# Side-chain changes in a minibinder against ElaA

Target, protein ElaA from Gammaproteobacteria: MTLTWLDVGFTELSLEQLYGLMQLRVDVFVVEQNCPYPELDGKDKHPQARHLLGLNDQGEILAYSRILAPNVSYPQASIGRVAVAKSARGQGVANQLMQGAIAIAKQHWPNDNIQIGAQDYLRQFYQQHGFVVNSDVYLEDGIEHLDMLLIYNS

Starting binder, 75 residues: QTPAEFAAELKRVAEDPDADSEEAEKVIDAYDGSKEDKREVAMALFDIAEESDDKFTKNMFAIMIYYLLRAALNQ

The predicted pose of the binder on its target:
């Protein structure tokens, strides 16, 4: 599946784009996953935050990730809110989204590695993109997590 | 009703332990604000949600923001 990819800041989001990303995040994290952490964590409006949108031919948002500057969630840059619409799954979109998110982090913070906190069941997905486990498995609200690091500029 | 007054009403709705998304949807769809008013309410809810310590309440605000933006786009 081929999408158009947009990297925008919060104040650059149109009403339609903000609606679309909120719809996707609520559908995936609140409805499907019954997310154990707050979806609205105060970081969406951060001046350095990047919102990566994957759009189809009709302008519908089918993929999303949030990329945060160093010293917002971690000392490193970070990637989170990785979401793919159910209708777009199994078509290589998650890999394109991850490659795009890493490229954006590199573009904006080329001297910083990328840190994530991941649910353990996604470990292999992130490993395929070069992330390496750098913590023990831990529980967050009863769900297994681990921290993973991408060393982009050694 | 001003956007600030409606945002405060939605805050009370979200903080009610019996709150559900169907009730929130009805309250938001009944709001007689302009497209710009609905956008302003949604932006206020981002700020109000940041101040809350309760993750279920924060997630109700995310649902309310979605309903407000949908309502604004339908005008």

The site combined a helical surface of the target, including F10, L15, L18, Y19, M22 and V30, with loop residues from C35 to K45 and D141. The binder met it with helices 3 and 4. All structures and binding outcomes here were computed, not measured. Each candidate was compared with the parent, the best design up to that point.

## F46L + I63K + I65V + R70K

Binder F46 lay against target F10, L18, M22, L40 and K45, while I63, I65 and R70 touched target V30, M22 and Y19, respectively. Due to these changes, the predicted interaction was undermined. No reliable pose emerged. Smaller side chains at 46 and 65 may have left target M22 poorly covered.

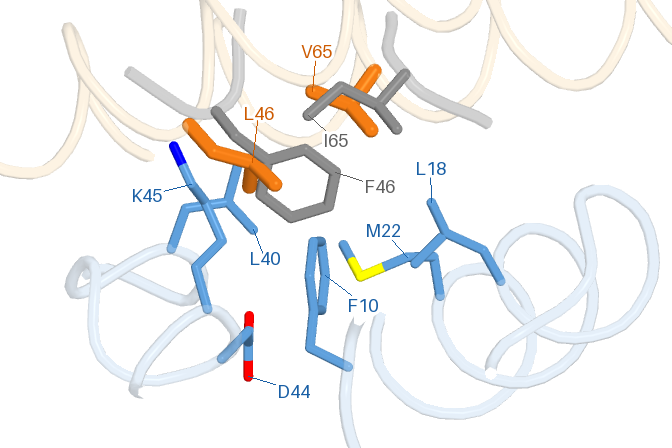
F46L and I65V near target F10, L18, M22 and L40, with old side chains gray, new ones orange and target residues blue. In every panel, a dashed line is a polar contact in that particular model; a bond that most other predictions lack is treated as absent in the text.

## M43F + Y66F + R70M

Binder M43 touched target F10, Y66 met target Y19 and Q23, and R70 also met Y19. For this binder, the set greatly hindered predicted binding. The pose became uncertain. Removing polar groups beside target Y19 and Q23 was one possible cause, and extra bulk at 43 another.

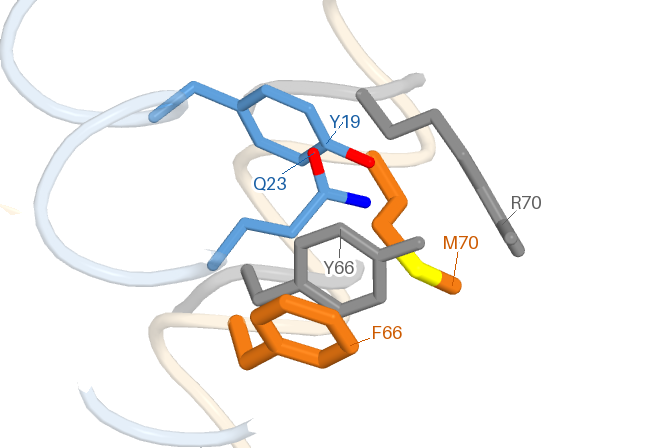
Y66F and R70M beside target Y19 and Q23.

## K55I + N59Q + R70V + L73V

Binder K55 lay along target P36 to P38 and formed a salt bridge with D141. N59 hydrogen-bonded to the target's E39 backbone, R70 touched target Y19, and L73 covered target L15, E16 and Y19. The changes seemed to hurt predicted binding badly. No dependable pose remained. Isoleucine cannot form a salt bridge, which may have contributed.

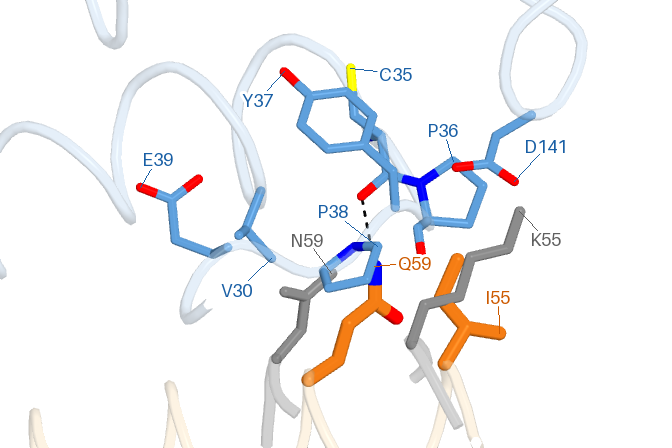
K55I and N59Q with target C35 to E39 and D141.

## E50A + Y66K + R70E

Binder E50 rested on target G42, Y66 on target Y19 and Q23, and R70 on Y19. Due to this combination, the modelled interaction was greatly reinforced, and the candidate became the parent.

A50 only grazed target L40, D41 and G42. K66 kept the tyrosine's partners, while E70 lay against target Y19 and added a hydrogen bond to it. That bond plausibly helped, as might removing a negative charge near target D41, but no change was tested alone.

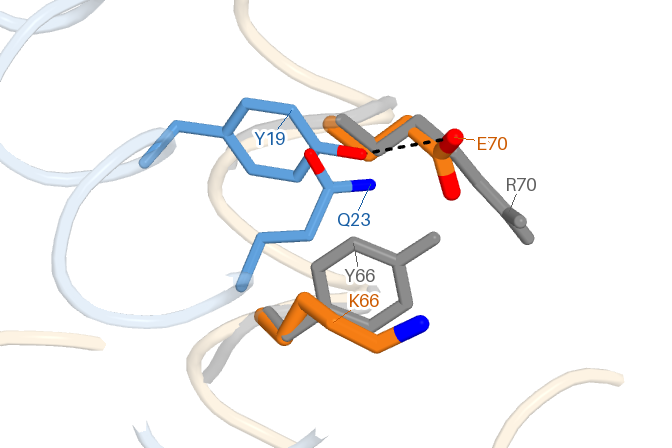
Y66K and R70E beside target Y19 and Q23.

## M43L

Binder M43, in helix 3, sat against target F10. For this binder, M43L helped predicted binding and was carried forward. Leucine touched the same ring, so the contacts did not explain the gain. Being less flexible than methionine, it may have paid less to settle there.

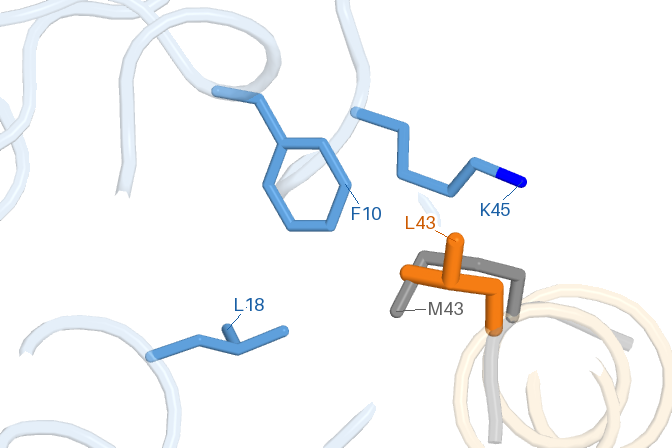
M43L with target F10, L18 and K45.

## K66Y + E70M + L73K

All three binder positions touched target Y19, with E70 hydrogen-bonded to it and L73 also reaching target L15 and E16. The changes seemed to hurt considerably in the prediction. The binder had no clear placement. Methionine could not preserve the hydrogen bond, and lysine probably suited target L15 less well than leucine.

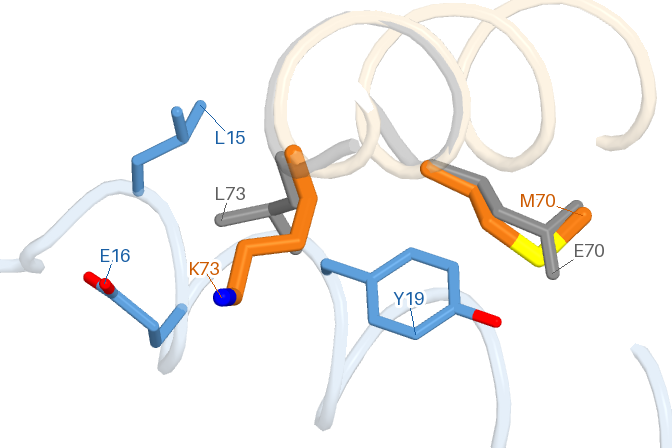
L73K and E70M, overlaid on the parent's pose, with target L15, E16 and Y19.

## R39K + A50G + K66E + L73A

Binder R39 and L73 both touched target L15, A50 brushed the target loop, and K66 met target Y19 and Q23. Due to these changes, the computed interaction was severely undermined. The pose was unresolved. Alanine at 73 removed hydrophobic surface, and glycine may have loosened helix 3.

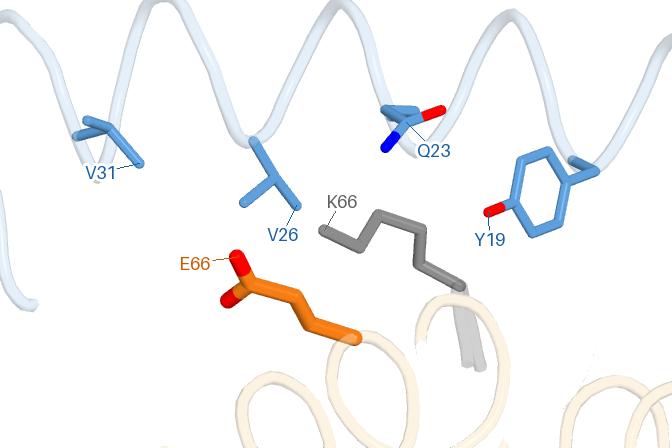
K66E with target Y19, Q23, V26 and V31.

## F46R

In the parent, binder F46 nestled among target F10, M22, L40, D44 and K45. For this binder, F46R strongly hindered predicted binding. This change alone left no credible pose. The largely hydrophobic pocket likely needed a nonpolar side chain, and a positive charge beside target K45 may have added to the cost.

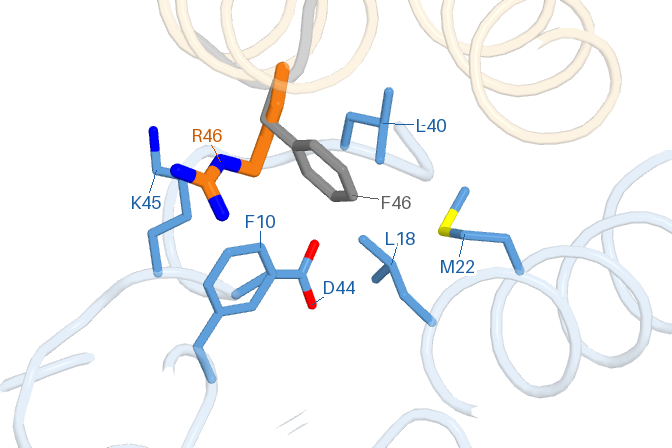
F46R, overlaid on the parent's pose, among target F10, L18, M22, L40, D44 and K45.

## D47Q

Binder D47 formed a salt bridge with target K45. The D47Q change seemed to hurt predicted binding greatly. No trustworthy pose was found. Glutamine is polar but neutral and longer, suggesting that the aspartate's charge, and perhaps its short reach, mattered here.

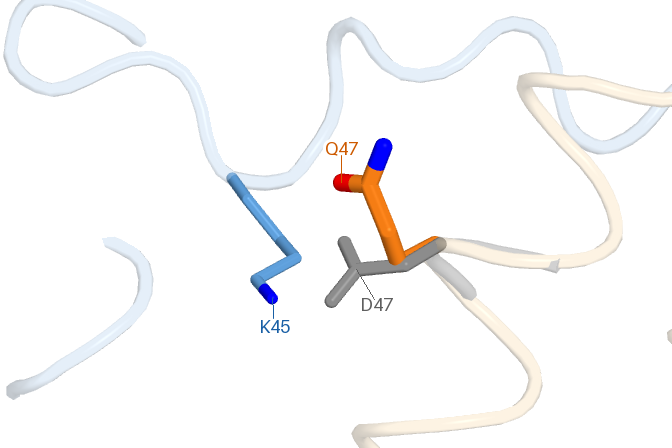
D47Q beside target K45.

## A30G + R39K + T57V

Binder R39 touched target L15, whereas A30 in helix 2 and T57 in helix 4 made no lasting target contact. Under these changes, the predicted interaction was essentially undisturbed, and the parent was retained.

K39 still met target L15, probably because lysine offers a similar aliphatic stem, and G30 and V57 stayed off the target. Binder N59 gained a hydrogen bond to the target's Y37 backbone, and I63 and K66 picked up target V30 and V26, without net benefit.

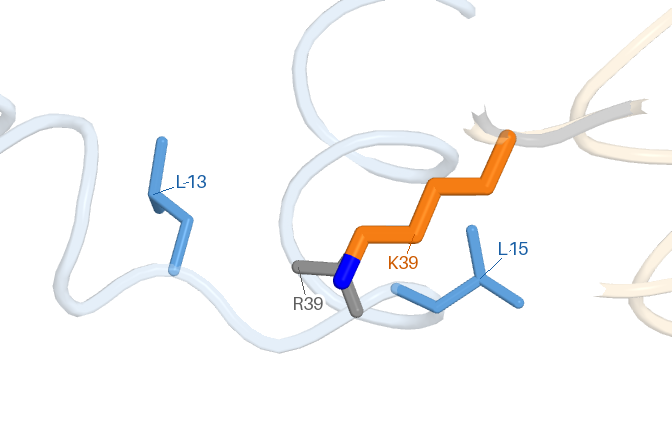
R39K near target L13 and L15.

## L43I + F61I + A62G + E70M

Binder L43 touched target F10, F61 grazed target L40, A62 sat on target E39 and L40, and E70 hydrogen-bonded to target Y19. For this binder, the set sharply hindered modelled binding.

I43 touched target F10 and K45, and I61 still grazed L40, but G62 only skimmed target M22 and L40. M70 met target Y19 without the hydrogen bond. Binder N59 lost target V30 and its E39 backbone bond, while R39 gained a bond to the target's L13 backbone. Looser packing at 62 and the lost bonds probably outweighed the gains.

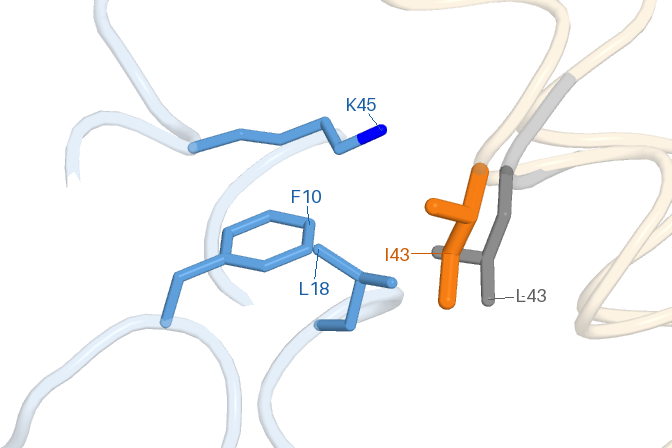
L43I with target F10, L18 and K45.

## F46Y + L69I + L73V

Binder F46 filled the pocket by target M22 and L40, while L69 and L73 together covered target L15, E16, L18 and Y19. These changes seemed to hurt heavily in the model. No convincing pose resulted. The pocket may have had no place for a hydroxyl, or the beta-branched residues may have fitted helix 4 poorly.

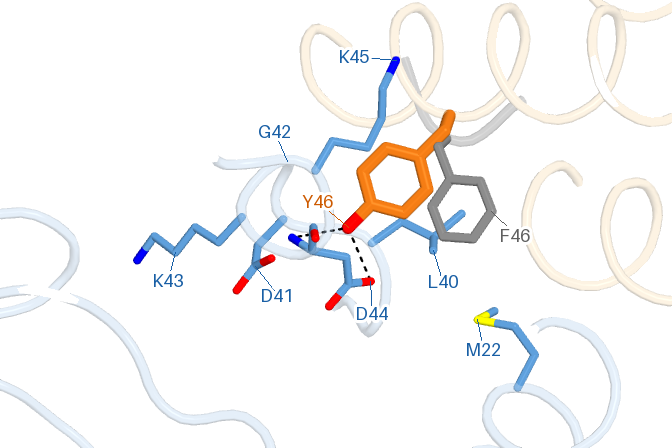
F46Y with target M22 and L40 to K45.

## K35V + A49L + N59R

Binder K35 brushed target L15, and A49 touched target L40. N59 met target V30 and C35 and bonded to the E39 backbone. Due to this set, the predicted interaction was greatly undermined. The placement was unreliable. Larger side chains at 49 and 59 may have crowded the target loop.

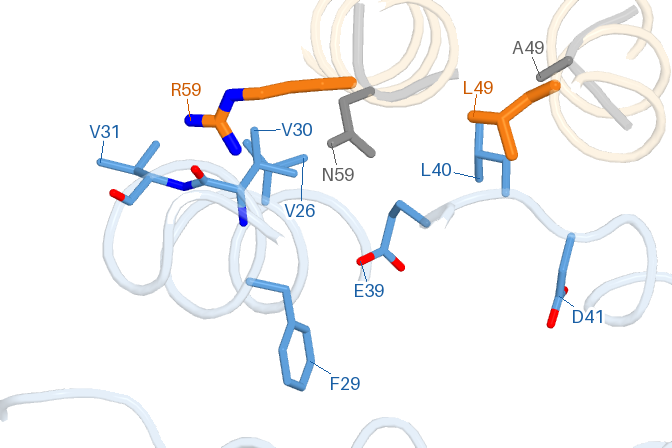
N59R and A49L, overlaid on the parent's pose, near target V26, V30, E39 and L40.

## A49I + K58R + N59L + E70M

Binder A49 touched target L40, and K58 lay on target P38 and bonded to the L40 backbone. N59 and E70 hydrogen-bonded to the target's E39 backbone and Y19, respectively. For this binder, the combination badly hindered computed binding. No pose could be trusted. Leucine and methionine could not make those last bonds, and isoleucine may have been too bulky at 49.

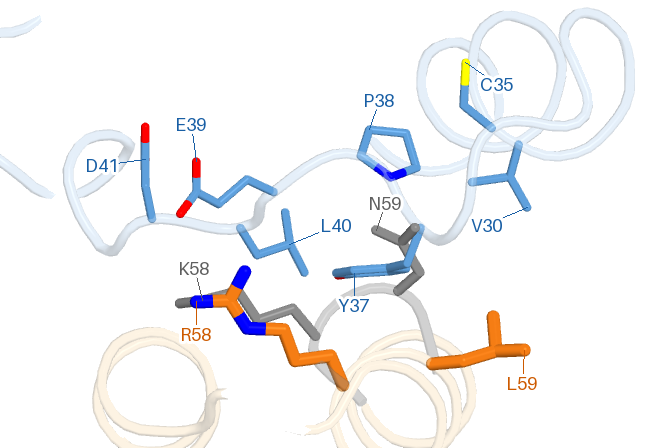
K58R and N59L with target V30, C35 and Y37 to D41.

## Y31W + R39K + F56D + K58R

Binder Y31, in a loop, and F56, in helix 4, had no consistent target contact. R39 touched target L15, and K58 engaged target P38 and the L40 backbone. The changes seemed to help predicted binding, and this candidate became the parent.

W31 and D56 stayed off the target, K39 kept target L15, and R58 shifted onto target E39. Binder I65 gained target L40, but N59 lost its backbone bond and K55 packed less against target D141. Arginine beside an acidic residue may have helped, though the contacts did not clearly explain the gain.

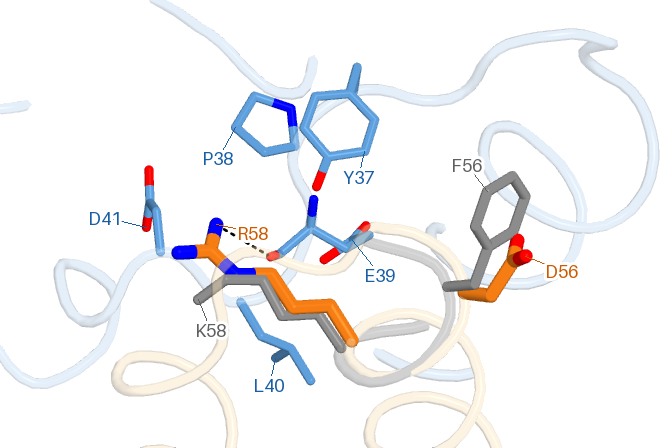
K58R and F56D with target Y37 to D41.

## A49V + A62V + K66R

Binder A49 and A62 both touched target L40, and K66 lay across target Y19, Q23 and V26. Due to these changes, the predicted interaction was strongly undermined.

Both valines still met target L40, but R66 only grazed Y19. Binder R58 gained a bond to the target's L40 backbone, while I65 lost target L40, N59 lost target V30, and E70 lost its hydrogen bond. The extra bulk may have pushed helix 4 out of position.

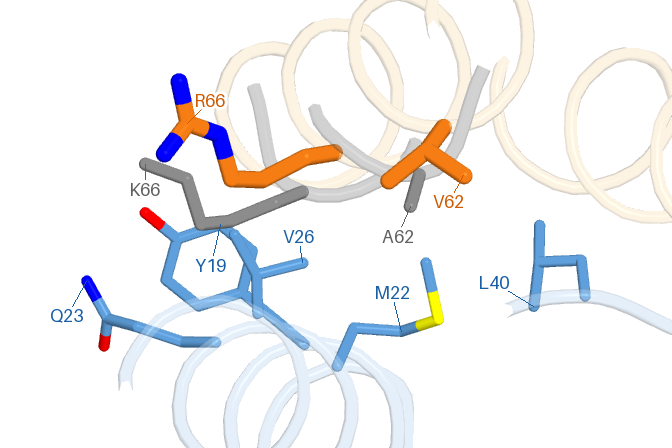
K66R and A62V with target Y19, M22, Q23, V26 and L40.

## The resulting design

The best design carried Y31W + R39K + M43L + E50A + F56D + K58R + Y66K + R70E. Its interface was modelled with confidence, and its predicted binding was far better than the starting binder's.

Final sequence: QTPAEFAAELKRVAEDPDADSEEAEKVIDAWDGSKEDKKEVALALFDIAAESDDKDTRNMFAIMIKYLLEAALNQ

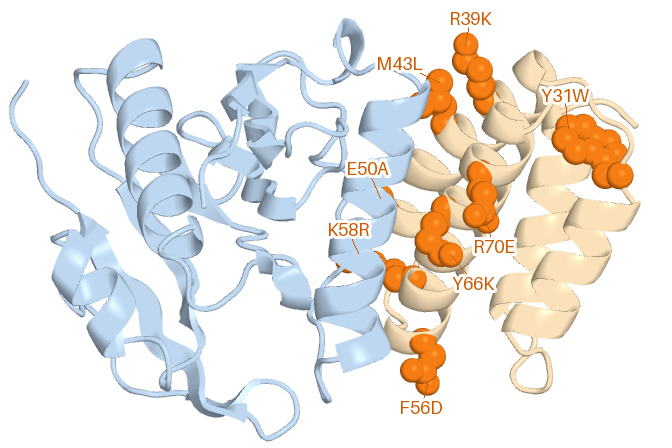
The final complex, with the target pale blue, the binder pale orange and side chains that differ from the start as orange spheres.

## What ElaA wants from a binder

Single changes gave the clearest evidence. The predictions favored phenylalanine over arginine at binder position 46, in the pocket lined by target F10, L18, M22 and L40. They favored aspartate over glutamine at 47, opposite target K45, and leucine over methionine at 43, against target F10.

Grouped changes gave more tentative support to the rest. Around target Y19, the predictions favored lysine at 66, a hydrogen-bonding glutamate at 70, and leucines at 69 and 73. Along the loops, they favored alanines at 49 and 62 and isoleucine at 65 against target L40, alanine at 50, lysine at 55 for target D141, arginine at 58 by target E39, and asparagine at 59 by target V30.

The changes to avoid, on these predictions, were putting charge into the pocket at 46, removing the salt bridges, enlarging 49 or 62, shortening 73, and placing a nonpolar side chain at 59 or 70.